Mutating a minibinder against a cyanobacterial CopG/Arc/MetJ family regulator

The target was a CopG/Arc/MetJ family transcriptional regulator from Cyanobacteriota, possibly a single domain of it.

Target sequence: MNITLKPEQEQFIQNQLAQGRFPNAEAVVNQALQLLQEKQREYEEWVEDVRVKVNEAGEELERGEGVPLATVVEQIQAKFRNAREANK

Starting binder sequence: MTLEEFKKILEKETKDMPPELAEEMKEIFLAAAEKVKDDEEKFDKVGRGFLFVAAVLEYARKGKGGEYVSLRNYAEMMKILDEILEIIQ

The two are predicted to dock like this:
């Protein structure tokens, strides 16, 4: 696989090498790909944690400790309306 | 996550919302994301905030919440929305 770097991407890599941070351009790219993979994993884990947290609210709802969805939607829409009117 | 990825997430996660709410939600979260796109920490916060709001509404709509939102999740969702609106002021 061949890729063409933008001039600013090449300059960034050369600056890293000139500063002695990496032994070669491949090392810079490998680190960048590793960081990208870690960031994607962090988001995926966070999404799953949110799903768990939301599902755990079921006990509160069984006790009648909730707000009707229709009311929630109305409150969100009111909040957006109020922000538009206060705006500007 | 990139701004382009966030735009796709906005469309995906709002498709089952009432149409007016979906459009307002997308508009407001996209405006906030655009405003902070050069600040990675703030951009991540906007994205995480949207995902929480969407998950709360989906849980209630899919019947496991029985068309209710817990008081705890309601309070957190409303706090997130206030923070997003402050970004775009």
């Amino acid at each position: 696989m061949n890729i063409t770097l933008k001039p600013e991407q090449e300059q960034f890599i050369q600056n890293q090498l000139a500063q002695g941070r990496f032994p070669n351009a491949e090392a810079v790219v490998n680190q960048a790909l590793q960081l990208l993979q870690e960031k994607q994993r962090e988001y995926e884990e966070w999404v799953e944690d949110v799903r768990v947290k939301v599902n755990e609210a079921g006990e509160e709802l069984e006790r009648g400790e909730g707000v009707p969805l229709a009311t929630v939607v109305e409150q969100i829409q009111a909040k957006f309306r109020n922000a538009r009117e206060a705006n500007k | 996550m990139t701004l382009e990825e966030f735009k796709k997430i906005l469309e995906k996660e709002t498709k089952d919302m009432p149409p007016e709410l979906a459009e307002e939600m997308k508009e407001i979260f996209l405006a906030a994301a655009e405003k902070v796109k050069d600040d990675e920490e703030k951009f991540d916060k906007v994205g995480r905030g949207f995902l929480f709001v969407a998950a709360v509404l989906e849980y209630a709509r899919k019947g496991k919440g029985g068309e209710y939102v817990s008081l705890r999740n309601y309070a957190e969702m409303m706090k997130i929305l206030d923070e997003i609106l402050e970004i775009i002021q």

Every structure and effect described here came from computational prediction, and none was measured.

1. Y68F removed the hydroxyl from binder Tyr68, a strand residue lying against the target's Val67 and Pro68. The mutation was predicted to be harmless, and the starting design remained the baseline. Phe68 kept both contacts and added target Leu61, suggesting that the ring mattered more than its hydroxyl.

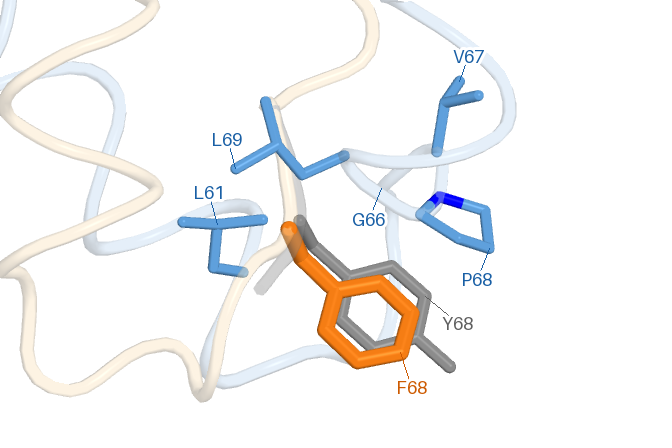
Y68F beside target Leu61, Val67 and Pro68, with the old side chain gray, the new one orange and target residues blue. In every panel, a dashed line is a polar contact in that particular model; the text counts only contacts that most of the models share.

2. L21F/R48K changed Leu21 in the binder's second helix, which touched target Val73 and Ile76, and Arg48 in its third, which rested on target Trp46. The modelled interface was essentially unchanged. Phe21 also reached target Gln77 and Lys48 stayed on Trp46, so each seemed to fill its predecessor's role.

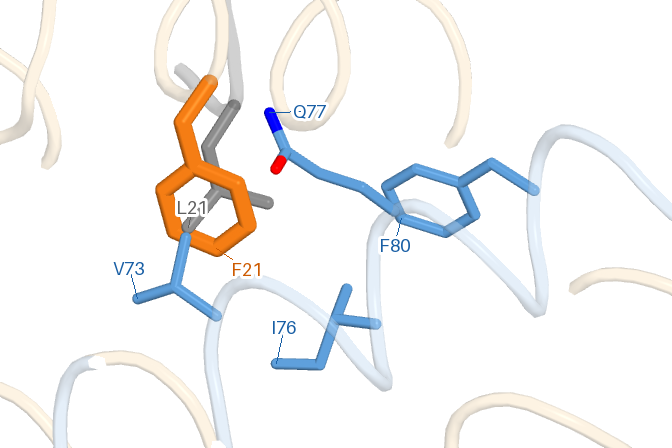
L21F with target Val73, Ile76, Gln77 and Phe80.

3. F52L/M77F replaced binder Phe52, in the third helix against target Val50 and Lys53, and Met77, in the fourth against target Val72 and Ile76. The pair was predicted to destabilize the complex and was dropped. Leu52 lost Lys53, while Phe77 had the same partners as methionine. Reduced coverage at 52 or an awkward rigid ring at 77 could have been responsible.

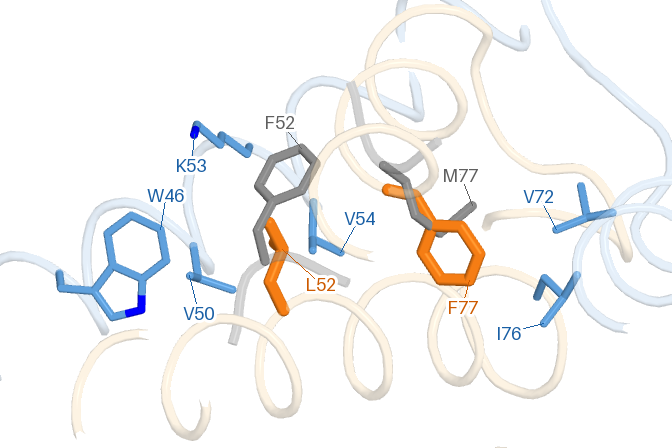
F52L/M77F with target Val50, Lys53, Val72 and Ile76.

4. L57F/S70P altered binder Leu57, a third-helix residue touching target Ile76, and Ser70, at the end of the strand beside target Glu60 and Leu61. The modelled interface improved, and this variant became the baseline. Phe57 spanned target Leu69, Val73 and Ile76, and Pro70 added target Ala57. The larger ring probably filled a hydrophobic patch, while proline may have stiffened the entry into the fourth helix. Neither was tested alone, so the credit could not be divided.

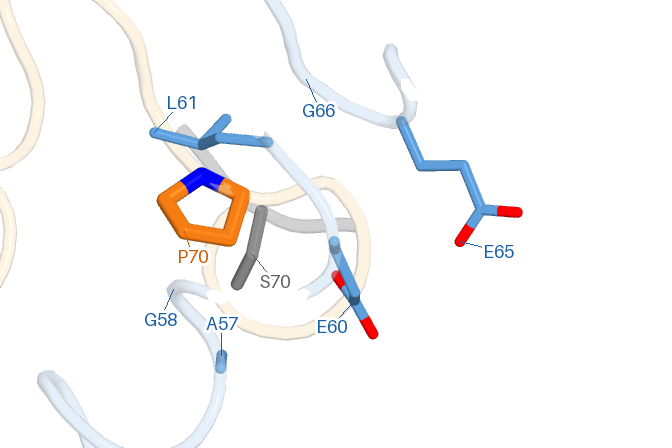
S70P with target Ala57, Glu60 and Leu61.

5. L71K put a charge at the start of the binder's fourth helix, where Leu71 used its backbone to hydrogen-bond with target Glu60 and Glu65. The prediction was that lysine would be tolerated, without any gain. Both bonds survived, as expected for interactions made by the main chain, and no salt bridge formed with either glutamate.

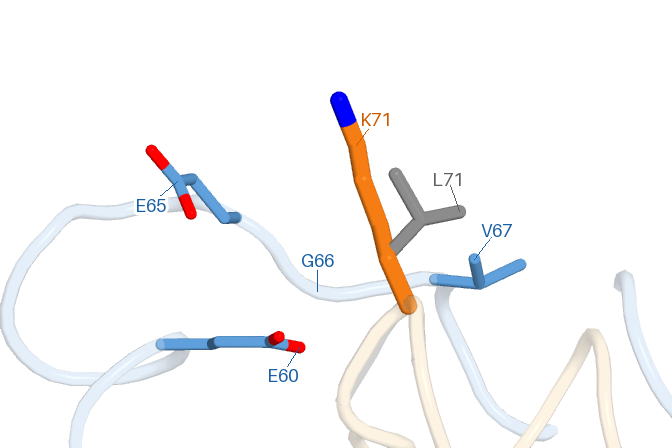
L71K with target Glu60, Glu65, Gly66 and Val67.

6. Y74F took the hydroxyl off binder Tyr74, which sat in the fourth helix against target Val67, Val72 and Gln75. This was predicted to leave the complex about as stable as the baseline. Phe74 met the same residues, so ring packing appeared sufficient.

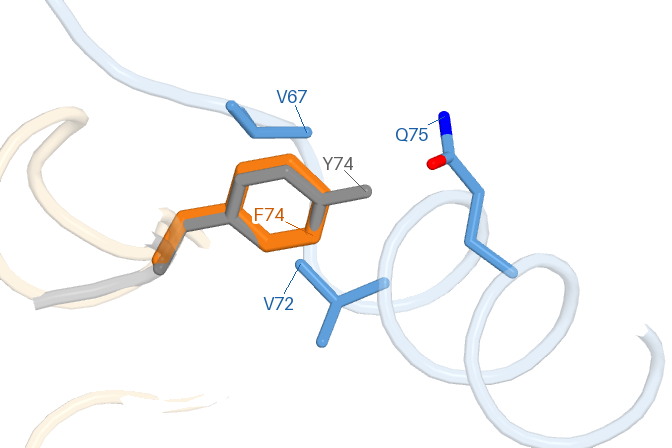
Y74F with target Val67, Val72 and Gln75.

7. L21T/L71M changed binder Leu21, now touching target Val73, Ile76 and Phe80, along with the backbone-bonded Leu71. Together they were predicted to be harmless but no better. Thr21 traded its hydrophobic contacts for a hydrogen bond to target Gln77, and Met71 kept the backbone bonds while touching target Val67. Either the gains offset the losses or Leu21's packing was dispensable.

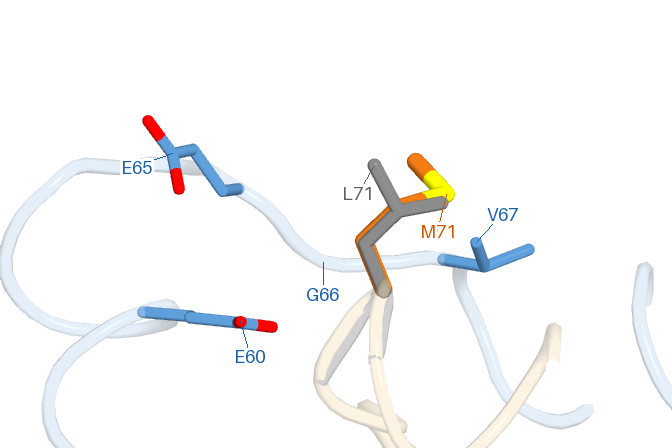
L71M with target Glu60, Glu65 and Val67.

8. L21F, this time alone, enlarged the binder leucine that lay on target Val73, Ile76 and Phe80. The modelled interface neither improved nor deteriorated. Phe21 reached Gln77 on the target but left Phe80, so the extra bulk seemed only to redistribute the packing.

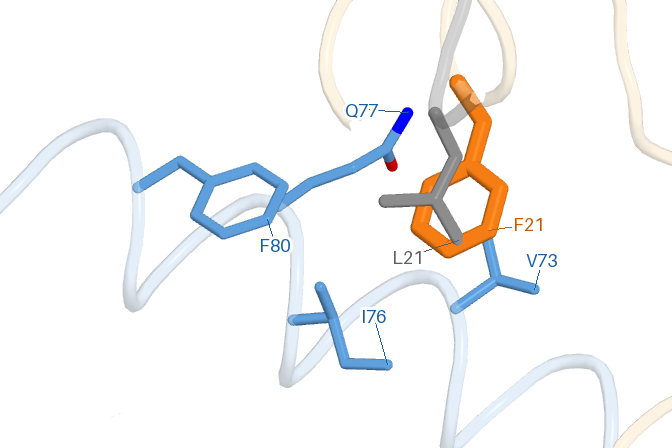
L21F with target Val73, Ile76, Gln77 and Phe80.

9. Y68W placed a larger ring on the binder's strand, where Tyr68 covered target Leu61, Val67 and Pro68 in this baseline. Its predicted effect was neutral. Trp68 added target Gly66, while binder Pro70 lost touch with target Glu60. The site apparently had room for tryptophan but little to offer it.

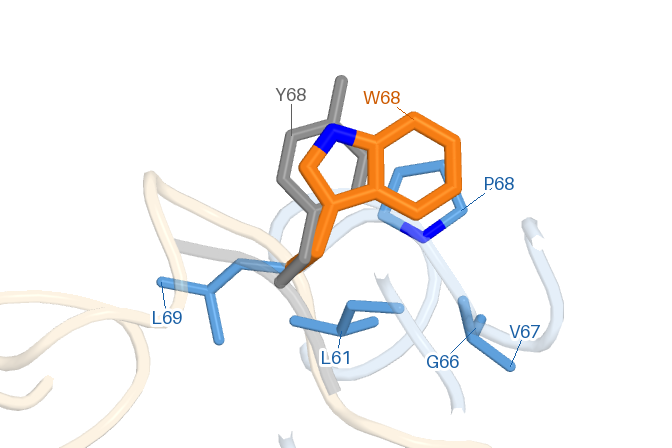
Y68W with target Leu61, Gly66, Val67 and Pro68.

10. R48Q/Y68F removed the charge of binder Arg48, on target Trp46, and the hydroxyl of binder Tyr68, on target Leu61, Val67 and Pro68. The combination was predicted to be tolerated, and the baseline stood. Both new residues retained those partners, suggesting that neither the charge nor the hydroxyl was needed in this background.

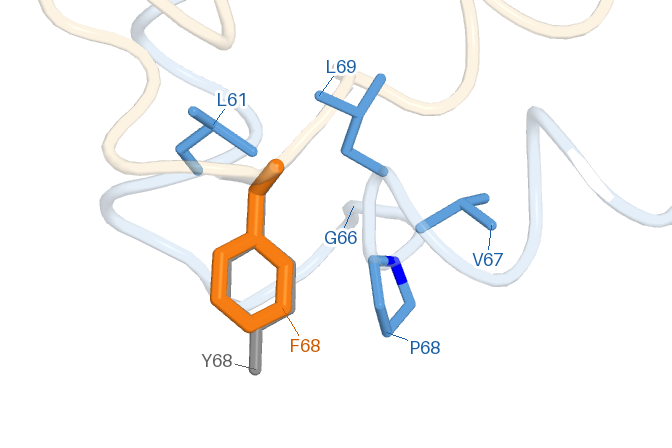
Y68F with target Leu61, Val67 and Pro68.

11. E24I/L71N replaced binder Glu24, a second-helix residue that touched target Phe80 and formed a salt bridge with target Arg84, and Leu71, with its backbone bonds. The modelled interface held steady. Ile24 stayed on Phe80 without the bridge, while Asn71 kept the bonds and leaned on target Glu65. The bridge therefore looked expendable, unless other changes compensated for it.

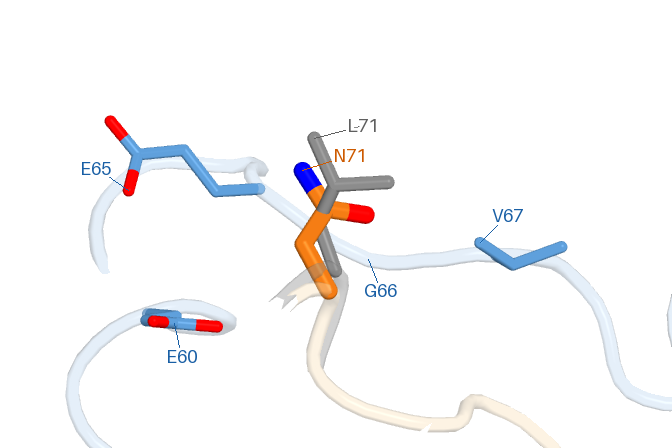
L71N with target Glu60, Glu65 and Gly66.

12. K64V/D82P changed binder Lys64, a loop residue that only grazed target Leu61, and Asp82, which formed a salt bridge from the fourth helix to target Lys79. The variant was predicted to be damaging and was not kept. Val64 made no lasting target contact, and Pro82 touched Lys79 without the bridge. Binder Met77 and Met78 also lost contact with target Ile76 and Gln75, respectively. Proline lacks the amide hydrogen a helix needs, making local distortion a plausible cause, though it was not tested separately.

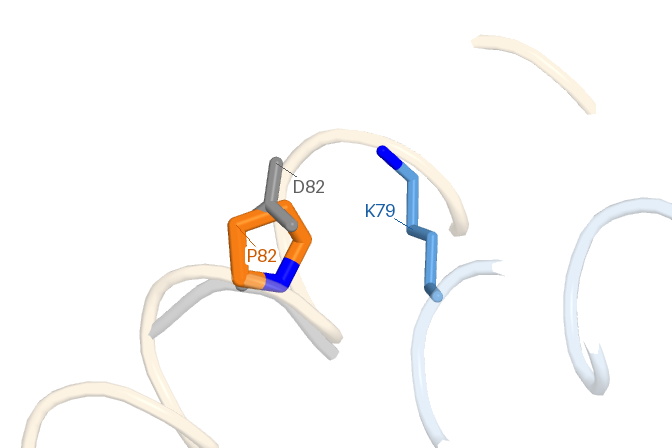
D82P with target Lys79.

13. A55I enlarged Ala55 in the binder's third helix, whose only partner was target Val54. It was predicted to stabilize the complex and joined L57F/S70P in the baseline. Ile55 reached Val50, Arg51 and Val54 on the target helix, probably filling hydrophobic space that a methyl group had left open. Elsewhere, binder Arg48 gained a salt bridge to target Glu42 and binder Asn73 met Val54, although a few other packing contacts disappeared.

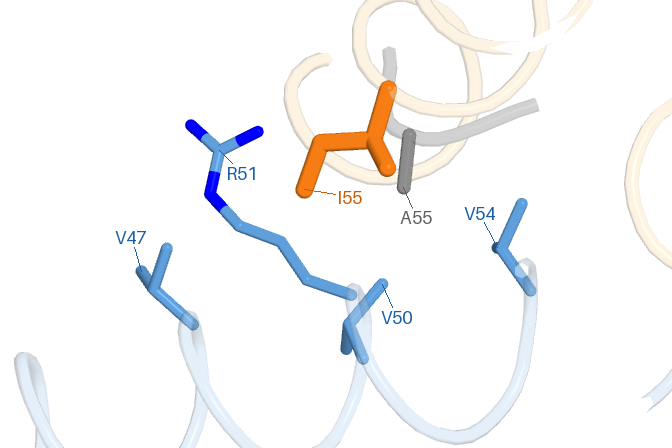
A55I with target Val50, Arg51 and Val54.

14. E24D shortened the binder glutamate that lay on target Phe80 and paired with target Arg84. The prediction showed no real change in stability. Asp24 preserved both interactions, and binder Glu27 also bridged to Arg84. Extra charge pairing at this end of the interface seemed to be worth little.

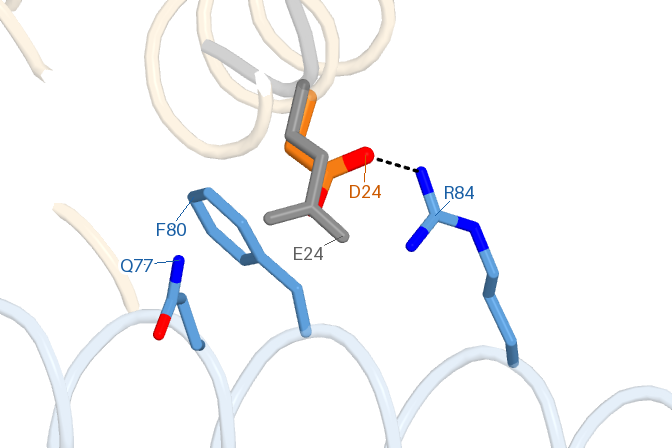
E24D with target Phe80 and Arg84.

15. Y59V/R72Y swapped out binder Tyr59, in the third helix against target Val54, Asn55 and Leu61, and Arg72, in the fourth, which touched target Ala57 and formed a salt bridge with target Glu60. The modelled interface deteriorated, so the baseline was retained. Val59 no longer reached Leu61, Tyr72 kept only the backbone hydrogen bond to Glu60, and the bridge from binder Arg48 to target Glu42 vanished. Lost packing, lost charge pairing or both could explain the result.

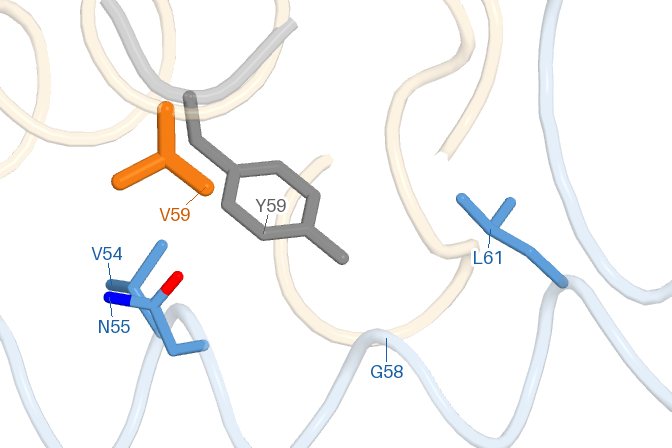
Y59V with target Val54, Asn55 and Leu61.

16. Y74F was tried on the Ile55 baseline, where binder Tyr74 still touched target Val67, Val72 and Gln75. Once more it was predicted to be harmless. Phe74 lost Gln75 but held both valines, which pointed to them as its more useful partners.

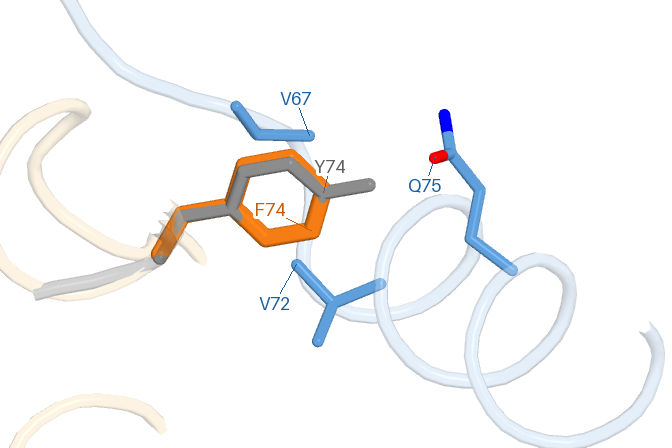
Y74F with target Val67, Val72 and Gln75.

17. R48E reversed the charge of binder Arg48, which rested on target Trp46 and now paired with target Glu42. This mutation was predicted to be harmful and was discarded. Glu48 still touched Trp46, but the bridge was gone, as was the one between binder Glu40 and target Lys39. Lysine and glutamine had been tolerated in earlier variants, before the Glu42 bridge formed, so repulsion from Glu42 may have mattered as well as the lost attraction.

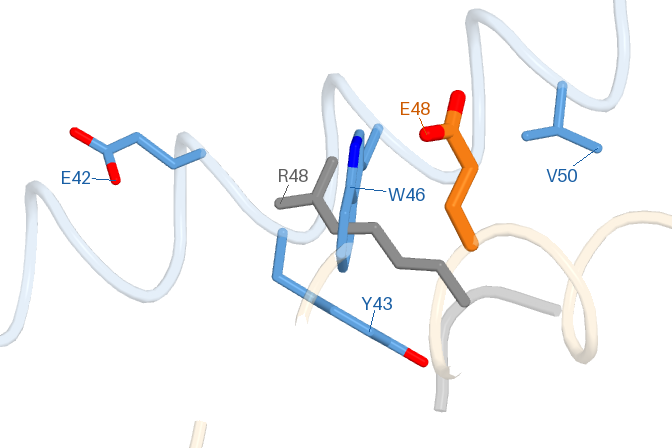
R48E with target Glu42 and Trp46.

18. E24Q/I55R neutralized binder Glu24, the partner of target Phe80 and Arg84, and put a charge in place of binder Ile55, which covered target Val50, Arg51 and Val54. The complex was predicted to be destabilized, and Ile55 stayed in the baseline. Gln24 lost its salt bridge, Arg55 touched only Val50, and binder Arg48 parted from target Glu42. Since variant 11 had tolerated losing the Arg84 bridge, the likelier cause was Arg55, which gave up hydrophobic packing and brought positive charge near Arg51.

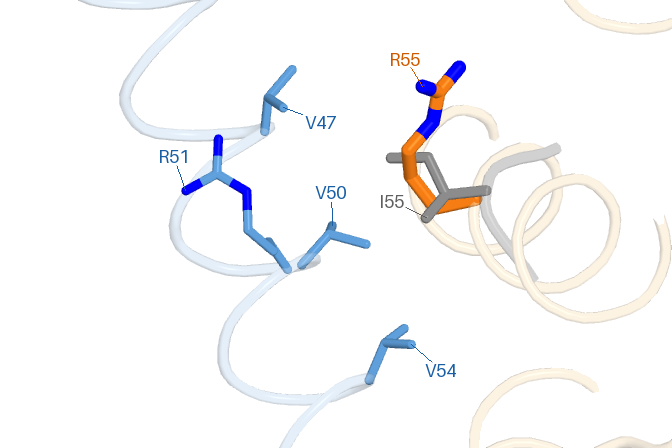
I55R with target Val50, Arg51 and Val54.

19. G63S/E67D changed the binder loop before the strand, where Gly63 had no consistent target contact and Glu67 made a main-chain hydrogen bond with target Leu69. Both were predicted to be tolerated together, with no advantage. Ser63 made no steady contact either, and Asp67 kept the bond, presumably because it did not involve the side chain.

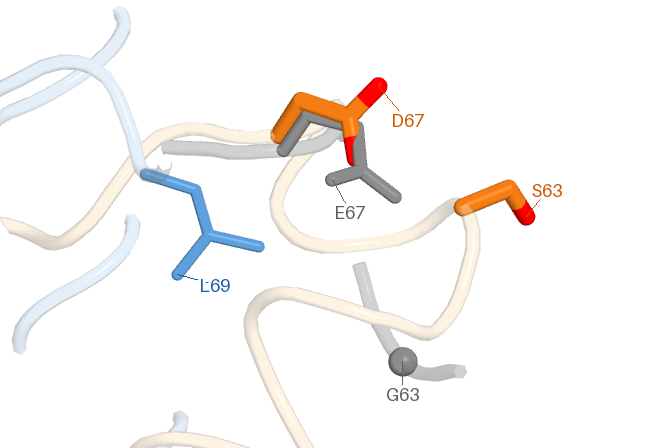
G63S/E67D with target Leu69.

The best design came from variant 13 and carried A55I/L57F/S70P. Its interface was modelled with confidence and was predicted to be far better than the starting one.

Final binder sequence: MTLEEFKKILEKETKDMPPELAEEMKEIFLAAAEKVKDDEEKFDKVGRGFLFVAIVFEYARKGKGGEYVPLRNYAEMMKILDEILEIIQ

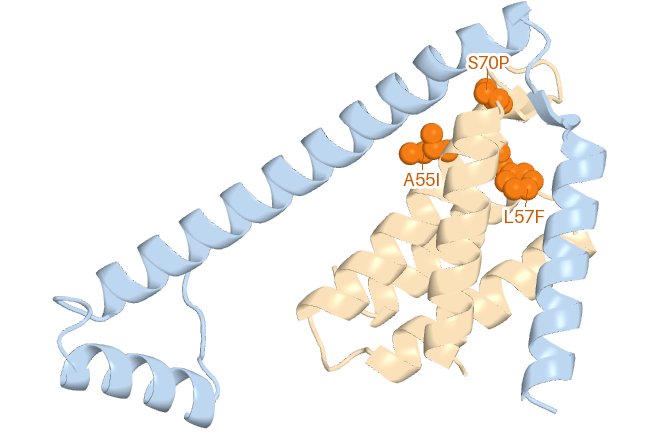
The final complex, with the target pale blue, the binder pale orange and the side chains of A55I/L57F/S70P as orange spheres.

The predictions favored fuller hydrophobic coverage from the binder's third helix. The clearest case was isoleucine at 55, against target Val50, Arg51 and Val54. Phe57, on target Leu69, Val73 and Ile76, was favored in combination with Pro70, beside target Ala57, Glu60 and Leu61. Binder Phe52, Tyr59, Arg72, Met77 and Asp82 looked worth preserving, though each was changed only as part of a pair.

The binder's strand and its flanking residues held target Glu65, Val67 and Leu69 through main-chain hydrogen bonds at 71, 69 and 67, and position 71 accepted varied side chains. The aromatic rings tried at 68 and 74 were predicted to be interchangeable, and 21 and 24 were also permissive. The predictions argued against an acid at 48 near target Glu42 and, less directly, against arginine at 55 and proline within the fourth helix.